# Tuning a nanobody against a DUF2218 protein

The target is a DUF2218 domain-containing protein from Actinomycetes, possibly just one domain of it. The site is mostly helical and rich in arginine and histidine.

Target: MTNTATATVATTAAPRYAKQLASHLGRRSEIKEIGEDIAIVLTVGECRLHSTPEALELTATADTEEDLKTVTRVVGSHLERFGQRNELAVDWNY

Starting nanobody: EVQLVESGGGLVQPGGSLRLSCTASGMTLRDKLVGWYRQAPGNQRELAATIDSIGFTDYADSVKGRFTISRDKNTVYLQMNSLKPEDTAVYYCHLIDTGPDGELYDYWGQGTQVTVSS

Structure prediction before any mutation:
């Protein structure tokens, strides 16, 4: 069973944040480029990043709810830290 | 083991310049989020400048146009021009990196004093 969570993060700098996530997480995780999207493949799940001019759209998936919580926590905490000065918040819809 | 060592602080007159350096041992700085925070007496530590893992910079409004952050492989710099008394603070080198467990870890230097006074 695939568990999914989504978040939409309002920003005009979505490509910058997506690349920053990939740079940090890609040292220990696989990064796939899928068209203009980036997928971060963690040990316990995956997060797909889609950039628009107004938002960074996140789709996290995992095989269990526990693993999904790990994926969302890891990706969310990195992004909120990178965007702290701009008050970025990542609110996941499970 | 990661160590961050700051240098370049000191006493300077208003309008003067200083260049701070922070040297990292045990890791490269070019693929990290690195920056300078400062703390004046009686205040909370605040961000002055950062440079992210892909080269974008960010500055506190109070220092824009006067401070410039840059880095090389294992050193980050803060060029501080047109210094004002309100820039007086301890300046801390700061680094965040993703550990093997996927979590963020903060690393801080011990700080270097900058004093701007007549």
């Amino acid at each position: 069973m695939t568990n999914t969570a989504t978040a939409t993060v309002a920003t005009t700098a979505a490509p910058r944040y997506a690349k920053q996530l990939a740079s940090h997480l890609g040292r220990r995780s696989e990064i796939k480029e899928i068209g203009e999207d980036i997928a971060i493949v963690l040990t316990v799940g995956e997060c797909r990043l889609h950039s628009t001019p107004e938002a960074l759209e996140l789709t996290a998936t995992a095989d269990t709810e526990e693993d999904l919580k790990t994926v969302t926590r890891v990706v969310g905490s990195h992004l909120e830290r990178f965007g702290q000065r701009n008050e970025l918040a990542v609110d996941w819809n499970y | 083991e990661v160590q961050l060592v700051e240098s370049g602080g000191g006493l300077v007159q208003p309008g003067g310049s200083l260049r701070l350096s922070c040297t990292a041992s045990g890791m490269t700085l070019r693929d990290k989020l690195v920056g300078w925070y400062r703390q004046a007496p009686g205040n909370q530590r605040e961000l002055a400048a950062t440079i992210d893992s892909i080269g974008f910079t960010d500055y506190a409004d109070s220092v824009k146009g006067r401070f410039t952050i840059s880095r090389d492989k294992n050193t980050v710099y803060l060029q501080m021009n047109s210094l004002k008394p309100e820039d007086t603070a301890v300046y801390y080198c700061h680094l965040i990196d993703t550990g093997p467990d996927g979590e963020l870890y903060d690393y801080w230097g011990q700080g270097t004093q900058v004093t701007v006074s007549s």

Every structure and binding effect here is computed rather than measured. Numbering runs sequentially along each chain, not by an antibody scheme. Each step changes the nanobody, starting from the best design so far, called the current lead.

## Step 1: isoleucine 96 to threonine, glycine 102 to tryptophan

Q: Do these CDR3 changes help or hurt binding?

A: They are predicted to help, and both carry forward. Gly102 only grazes the target, whereas Trp102 packs against its Leu25, Arg28, Leu42 and Val74. Thr96 loosens isoleucine's contact with target Arg81. The large ring covering a mostly nonpolar patch may explain the gain, though neither change is tested alone.

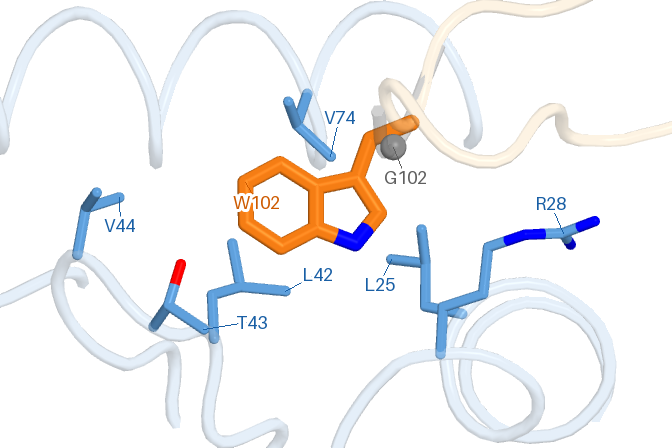
Glycine 102 to tryptophan near target Leu25, Arg28, Leu42 and Val74, with the old side chain gray, the new orange and target residues blue. The close-ups each come from a single predicted structure, whose polar contacts are dashed; the discussion ignores those that don't recur across predictions.

## Step 2: isoleucine 54 to threonine, threonine 98 to aspartate

Q: Is this a worse binder than the current lead?

A: Yes, it is predicted to be far worse, with no reliable pose, and is dropped. In the lead, CDR2's Ile54 rests on target Arg16 and Lys19. CDR3's Thr98 hydrogen-bonds to target His24 and His78, and through its backbone to Arg28. Aspartate cannot donate a hydrogen bond as threonine's hydroxyl does, a possible cause.

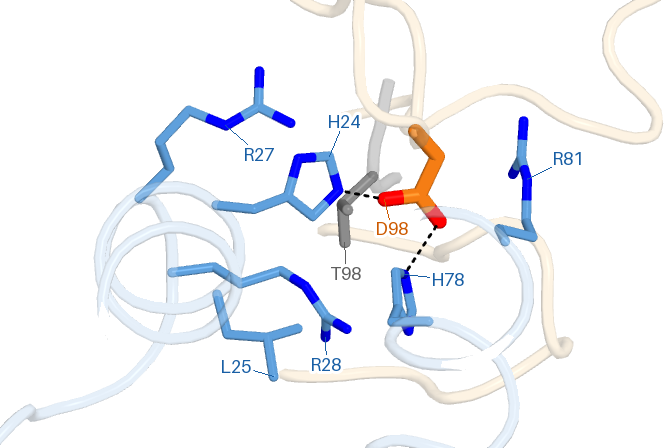
Threonine 98 to aspartate near target His24, Arg28 and His78.

## Step 3: threonine 98 to leucine, leucine 104 to threonine

Q: Do these CDR3 changes improve the fit to the target?

A: No, predicted binding worsens sharply, no convincing pose emerges, and the lead stays. Leu98 lacks the hydroxyl that bonds to the target's histidines. Thr104 offers less nonpolar surface than the leucine lying against target His78 and Arg81. Either loss could matter.

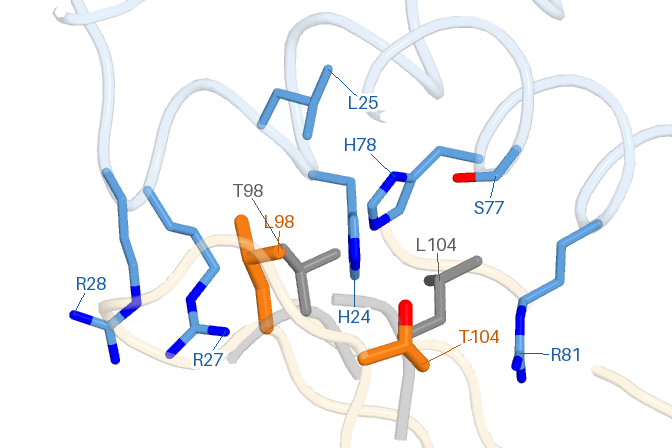
Threonine 98 to leucine and leucine 104 to threonine near target His24, His78 and Arg81.

## Step 4: proline 100 to aspartate, leucine 104 to asparagine

Q: Is this variant affinity-enhancing, affinity-reducing or neutral?

A: Strongly affinity-reducing in the prediction, so it is discarded. It cannot be placed with confidence. The lead's Pro100 packs on target Arg28 and Leu104 on His78 and Arg81, so two nonpolar CDR3 contacts turn polar. Arginine has a carbon stem as well as a charge, and may need that stem covered here.

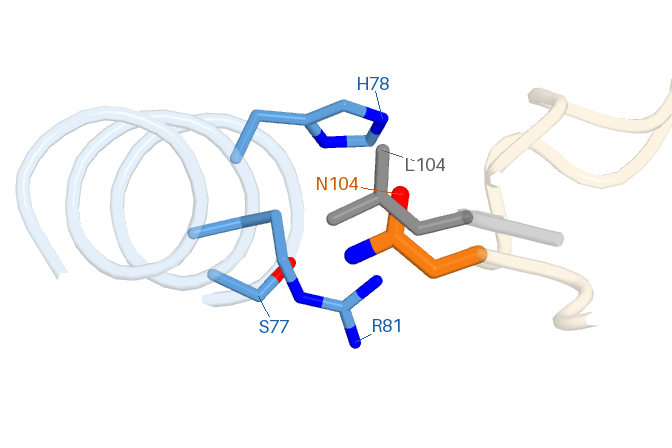
Leucine 104 to asparagine near target Ser77, His78 and Arg81.

## Step 5: tyrosine 59 to glutamate, tryptophan 102 to valine

Q: Is this a stronger or weaker binder than the current lead?

A: A weaker one, as modelled, and neither change stays. CDR2's Glu59 keeps the backbone hydrogen bond to target Arg85. Val102 only brushes target Leu25, Arg28, Leu42 and Val74, where tryptophan packs, suggesting that valine is too small for this patch.

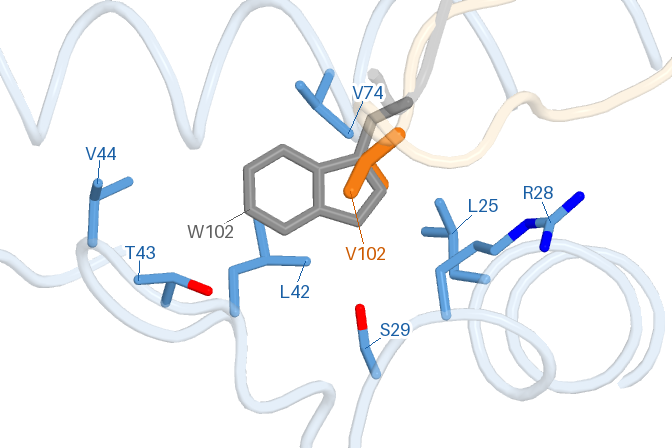
Tryptophan 102 to valine near target Leu25, Arg28, Leu42 and Val74.

## Step 6: aspartate 31 to leucine, serine 53 to methionine, aspartate 97 to serine

Q: Does this trio help or hurt binding?

A: It is predicted to hurt badly, yields no dependable pose, and is dropped. The lead's Asp31 in CDR1 and Asp97 in CDR3 form salt bridges with target Arg27, while CDR2's Ser53 hydrogen-bonds to target Ser23. The replacements supply neither negative charge nor serine 53's hydroxyl, plausibly leaving those target residues without partners.

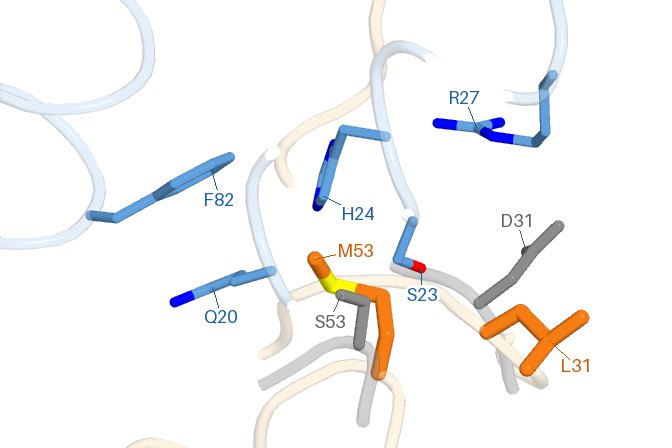
Serine 53 to methionine and aspartate 31 to leucine, laid onto the earlier pose near target Ser23 and Arg27.

## Step 7: glycine 99 to serine

Q: Does this CDR3 change make a worse binder than the current lead?

A: Yes, far worse by prediction, so the lead stands. Both residues only skim target Arg28, which explains little. Elsewhere, binder Asp52 and Ile54 lose their hold on target Arg16, while binder Leu33 and Tyr37 gain contacts with target Phe82 and Gln84, respectively.

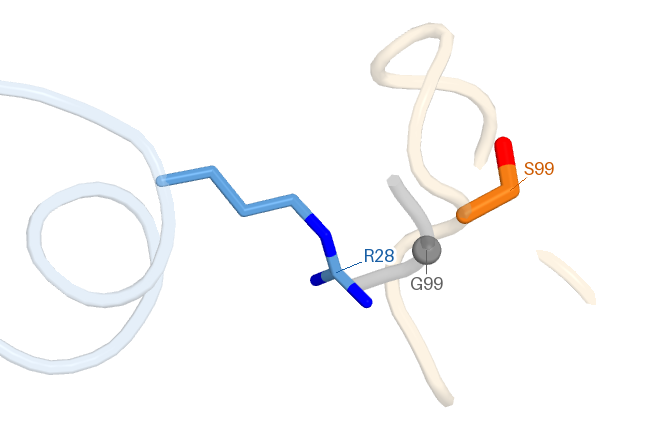
Glycine 99 to serine beside target Arg28.

## Step 8: lysine 32 to histidine, leucine 33 to tyrosine, tryptophan 102 to glycine

Q: Do these changes improve complementarity?

A: No, predicted binding is about the same, and the lead is retained. Gly102 gives up tryptophan's packing. In CDR1, His32 replaces a positive charge near target Arg27 with a hydrogen bond to it. Tyr33, unlike the loosely touching leucine, packs on target Arg81 and Phe82 and hydrogen-bonds to Gln84 and the Arg81 backbone. Gains and losses may cancel.

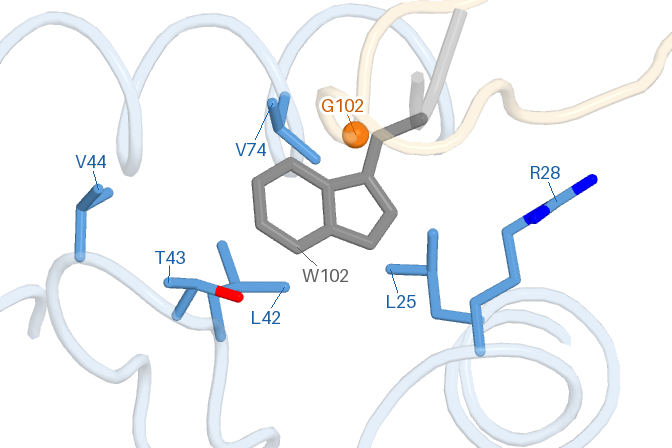
Tryptophan 102 to glycine near target Leu25, Arg28, Leu42 and Val74.

## Step 9: aspartate 52 to glutamine, glycine 99 to tyrosine

Q: Would you class this variant as affinity-enhancing, affinity-reducing or neutral?

A: Predicted to be severely affinity-reducing, it has no trustworthy pose and is set aside. In the lead, CDR2's Asp52 packs on target Gln20 and forms a salt bridge with Arg16, which neutral glutamine cannot do. Tyr99 adds bulk where glycine just reaches target Arg28. Their effects cannot be separated.

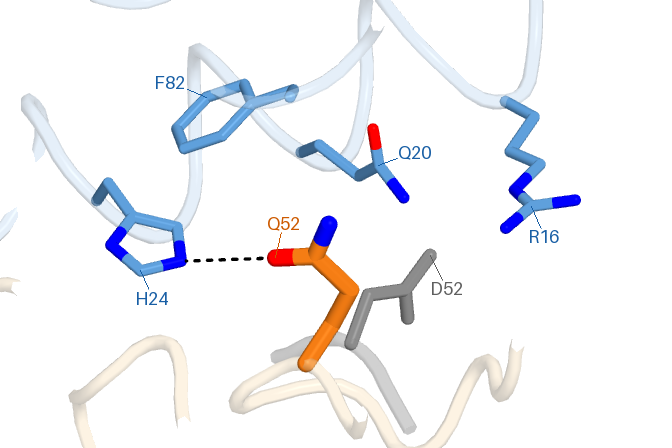
Aspartate 52 to glutamine near target Arg16, Gln20 and His24.

## Step 10: phenylalanine 56 to proline, glycine 99 to proline

Q: Which describes this variant, stronger or weaker than the current lead?

A: Much weaker, the prediction says, with no credible pose, and neither proline stays. Pro56 removes the aromatic ring lying on target Arg16, and Pro99 replaces a flexible glycine near target Arg28. Proline restricts the backbone, so CDR2 or CDR3 may also lose its shape.

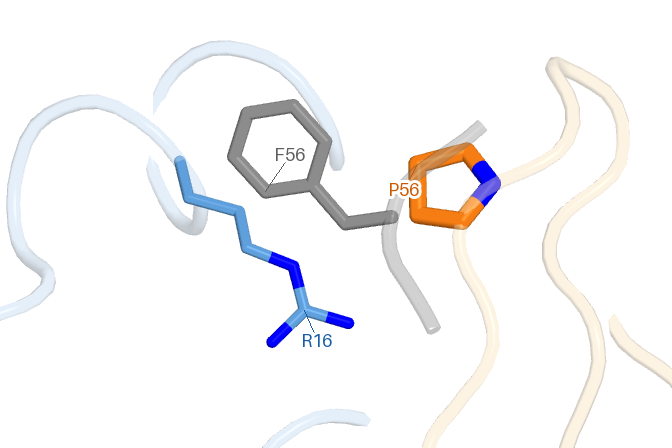
Phenylalanine 56 to proline beside target Arg16.

## Step 11: serine 53 to arginine, glycine 99 to serine, aspartate 101 to asparagine

Q: Is binding helped or hurt?

A: It is predicted to be helped, and all three changes join the lead. Arg53 keeps serine's hydrogen bond to target Ser23, adds one to that residue's backbone, and packs on Ser23 and Arg27, despite sharing Arg27's charge. Ser99 still skims target Arg28, and CDR3's position 101 has no steady contact before or after. Arginine's reach may drive the gain, but that is not isolated. Ser99, costly alone, is tolerated in this company.

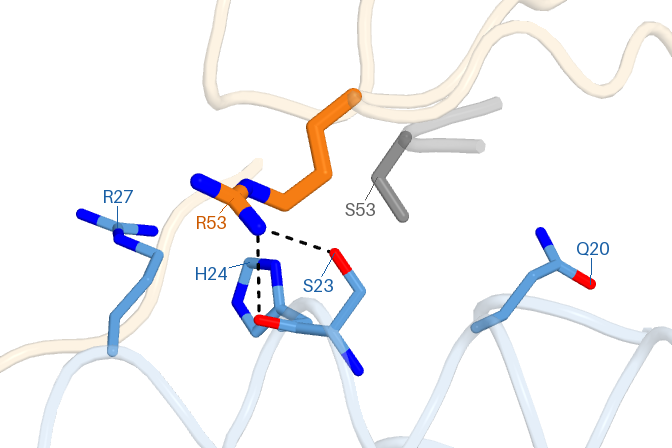
Serine 53 to arginine near target Ser23, His24 and Arg27.

## Step 12: phenylalanine 56 to glutamate, threonine 96 to valine

Q: Is the result a worse binder than the current lead?

A: Yes, computed binding is far worse, the pose is unresolved, and both changes are dropped. The lead's Phe56 now spreads across target Arg16, Lys19 and Gln20, and Thr96 hydrogen-bonds to target Arg81. Glutamate suits the local charge but lacks a broad ring, while valine keeps threonine's shape without its hydroxyl. Either omission may be responsible.

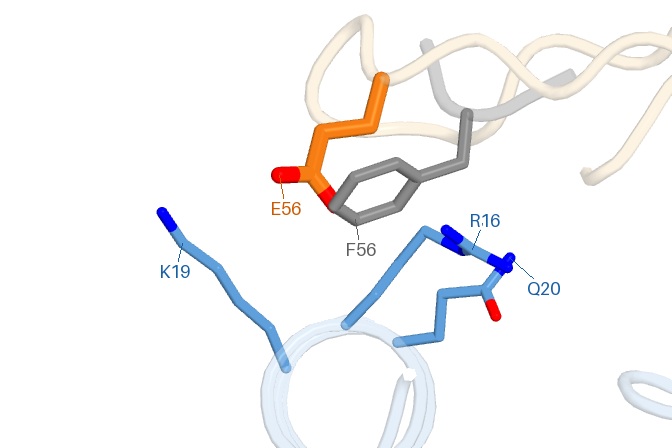
Phenylalanine 56 to glutamate near target Arg16, Lys19 and Gln20.

## Step 13: threonine 28 to aspartate, isoleucine 54 to threonine

Q: Does this pair improve the interface?

A: Yes, predicted binding improves, and both carry forward. CDR1's position 28 makes no lasting contact either way, though negative charge may suit so positive a site. Ile54 packs on target Lys19 and Ser23, and Thr54 on Lys19 and Gln20. Target His24 gains hydrogen bonds from binder Asp52 and the Arg53 backbone, while losing that with Thr98. Thr54's acceptability here casts suspicion on Asp98 in step 2.

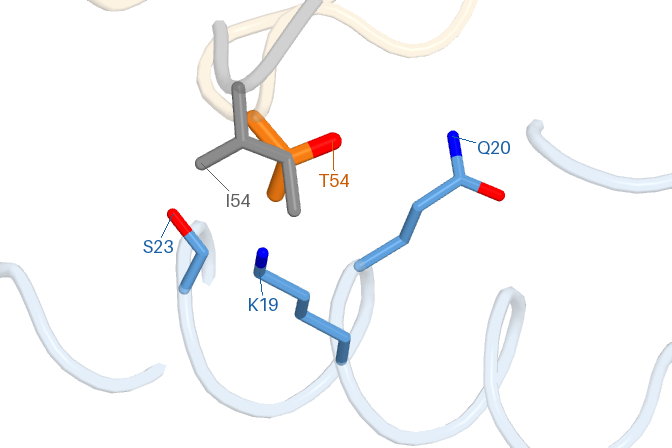
Isoleucine 54 to threonine near target Lys19, Gln20 and Ser23.

## Step 14: valine 34 to threonine, threonine 98 to aspartate

Q: Is the effect on affinity enhancing, reducing or neutral?

A: Strongly reducing, as computed, so the lead stays. CDR1's position 34 has no steady target contact with either residue. Asp98 loses threonine's hydrogen bonds to target Arg28 and His78 and only grazes His24. The pose shifts, suggesting that Thr98 helps seat the binder.

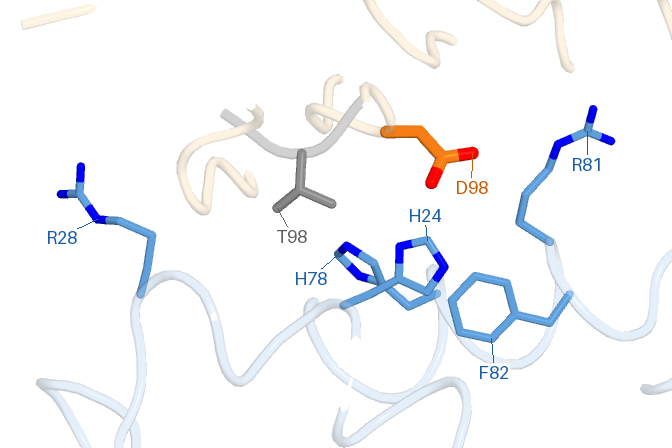
Threonine 98 to aspartate near target His24, Arg28 and His78.

## Step 15: glycine 55 to proline, threonine 98 to aspartate

Q: Is this binder stronger or weaker than the current lead?

A: It is predicted to be much weaker and is not kept. Neither Gly55 nor Pro55, in CDR2, holds a target contact. Asp98 loses the bonds to target Arg28 and His78 and finds no steady partner as the pose moves. Though never tested alone, Asp98 is the common thread with steps 2 and 14.

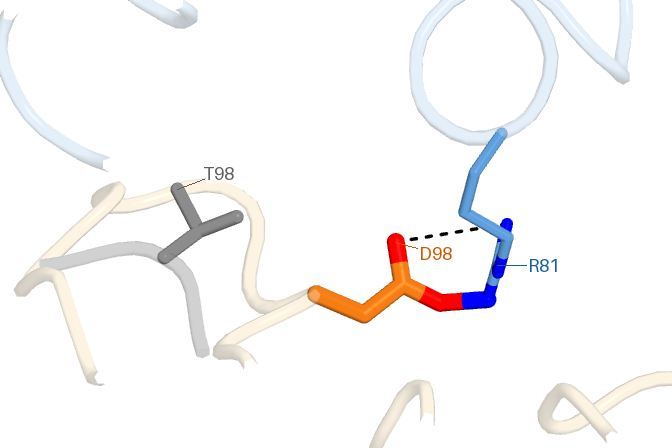
Threonine 98 to aspartate near target Arg81, with the old binder laid onto the new pose.

## Step 16: lysine 32 to alanine

Q: Does this CDR1 change help or hurt binding?

A: It helps, by prediction, and is kept. Lys32 holds a positive charge close to target Arg27, whereas neutral Ala32 only brushes target His24. Relief of repulsion is the likely reason. Binder Trp102 also gains packing on target Val44, while Arg53 and Thr54 each lose some.

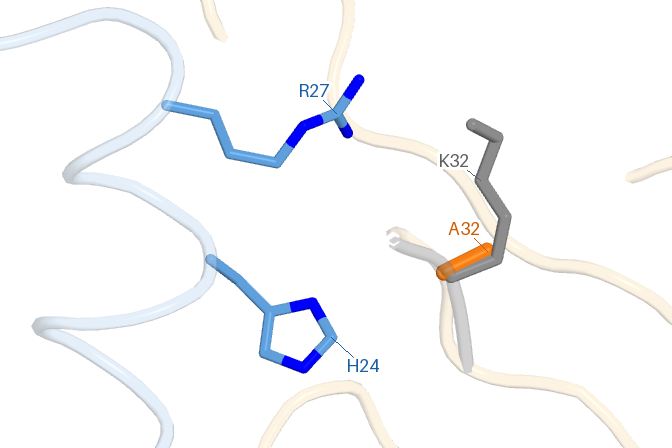
Lysine 32 to alanine near target His24 and Arg27.

## What this target wants

The best design combines the changes from steps 1, 11, 13 and 16. Its interface is confidently modelled, and it is predicted to bind far better than the start.

Final nanobody: EVQLVESGGGLVQPGGSLRLSCTASGMDLRDALVGWYRQAPGNQRELAATIDRTGFTDYADSVKGRFTISRDKNTVYLQMNSLKPEDTAVYYCHLTDTSPNWELYDYWGQGTQVTVSS

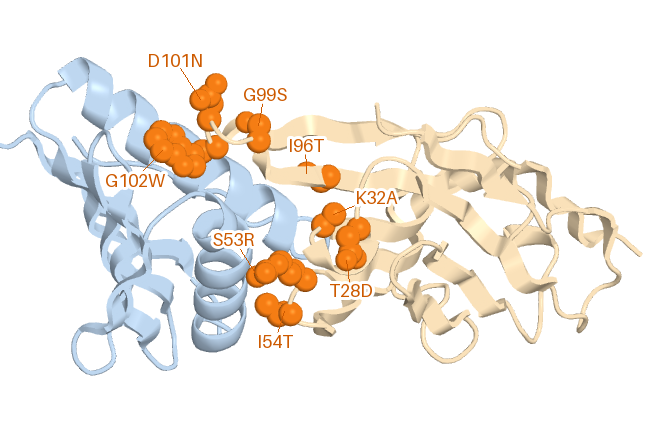
The final complex, with the target pale blue, the binder pale orange and side chains differing from the start as orange spheres.

The predictions favor acidic partners for the target's arginines: binder Asp97 for Arg27, Glu103 for Arg73, Asp106 for Arg81, Asp58 for Arg16 and Arg85, and Asp61 for Arg85. They also favor nonpolar cover, with binder Trp102 on the patch around target Leu42 and Val74, Phe56 on Arg16 and Lys19, Pro100 on Arg28, and Leu104 on His78 and Arg81.

Hydrogen bonds complete the fit, joining binder Thr98 to target His78, Thr96 to Arg81, Asp52 to Gln20 and His24, and Arg53 to Ser23. Most of these preferences are inferred from contacts and combined changes.

The predictions argue against lysine at binder position 32, replacing Thr98, and shrinking Trp102 without compensation. Position 99 calls for caution, since serine is tolerated only alongside other changes. Even on this positive surface, they discourage trading a well-seated ring or hydroxyl for an acid.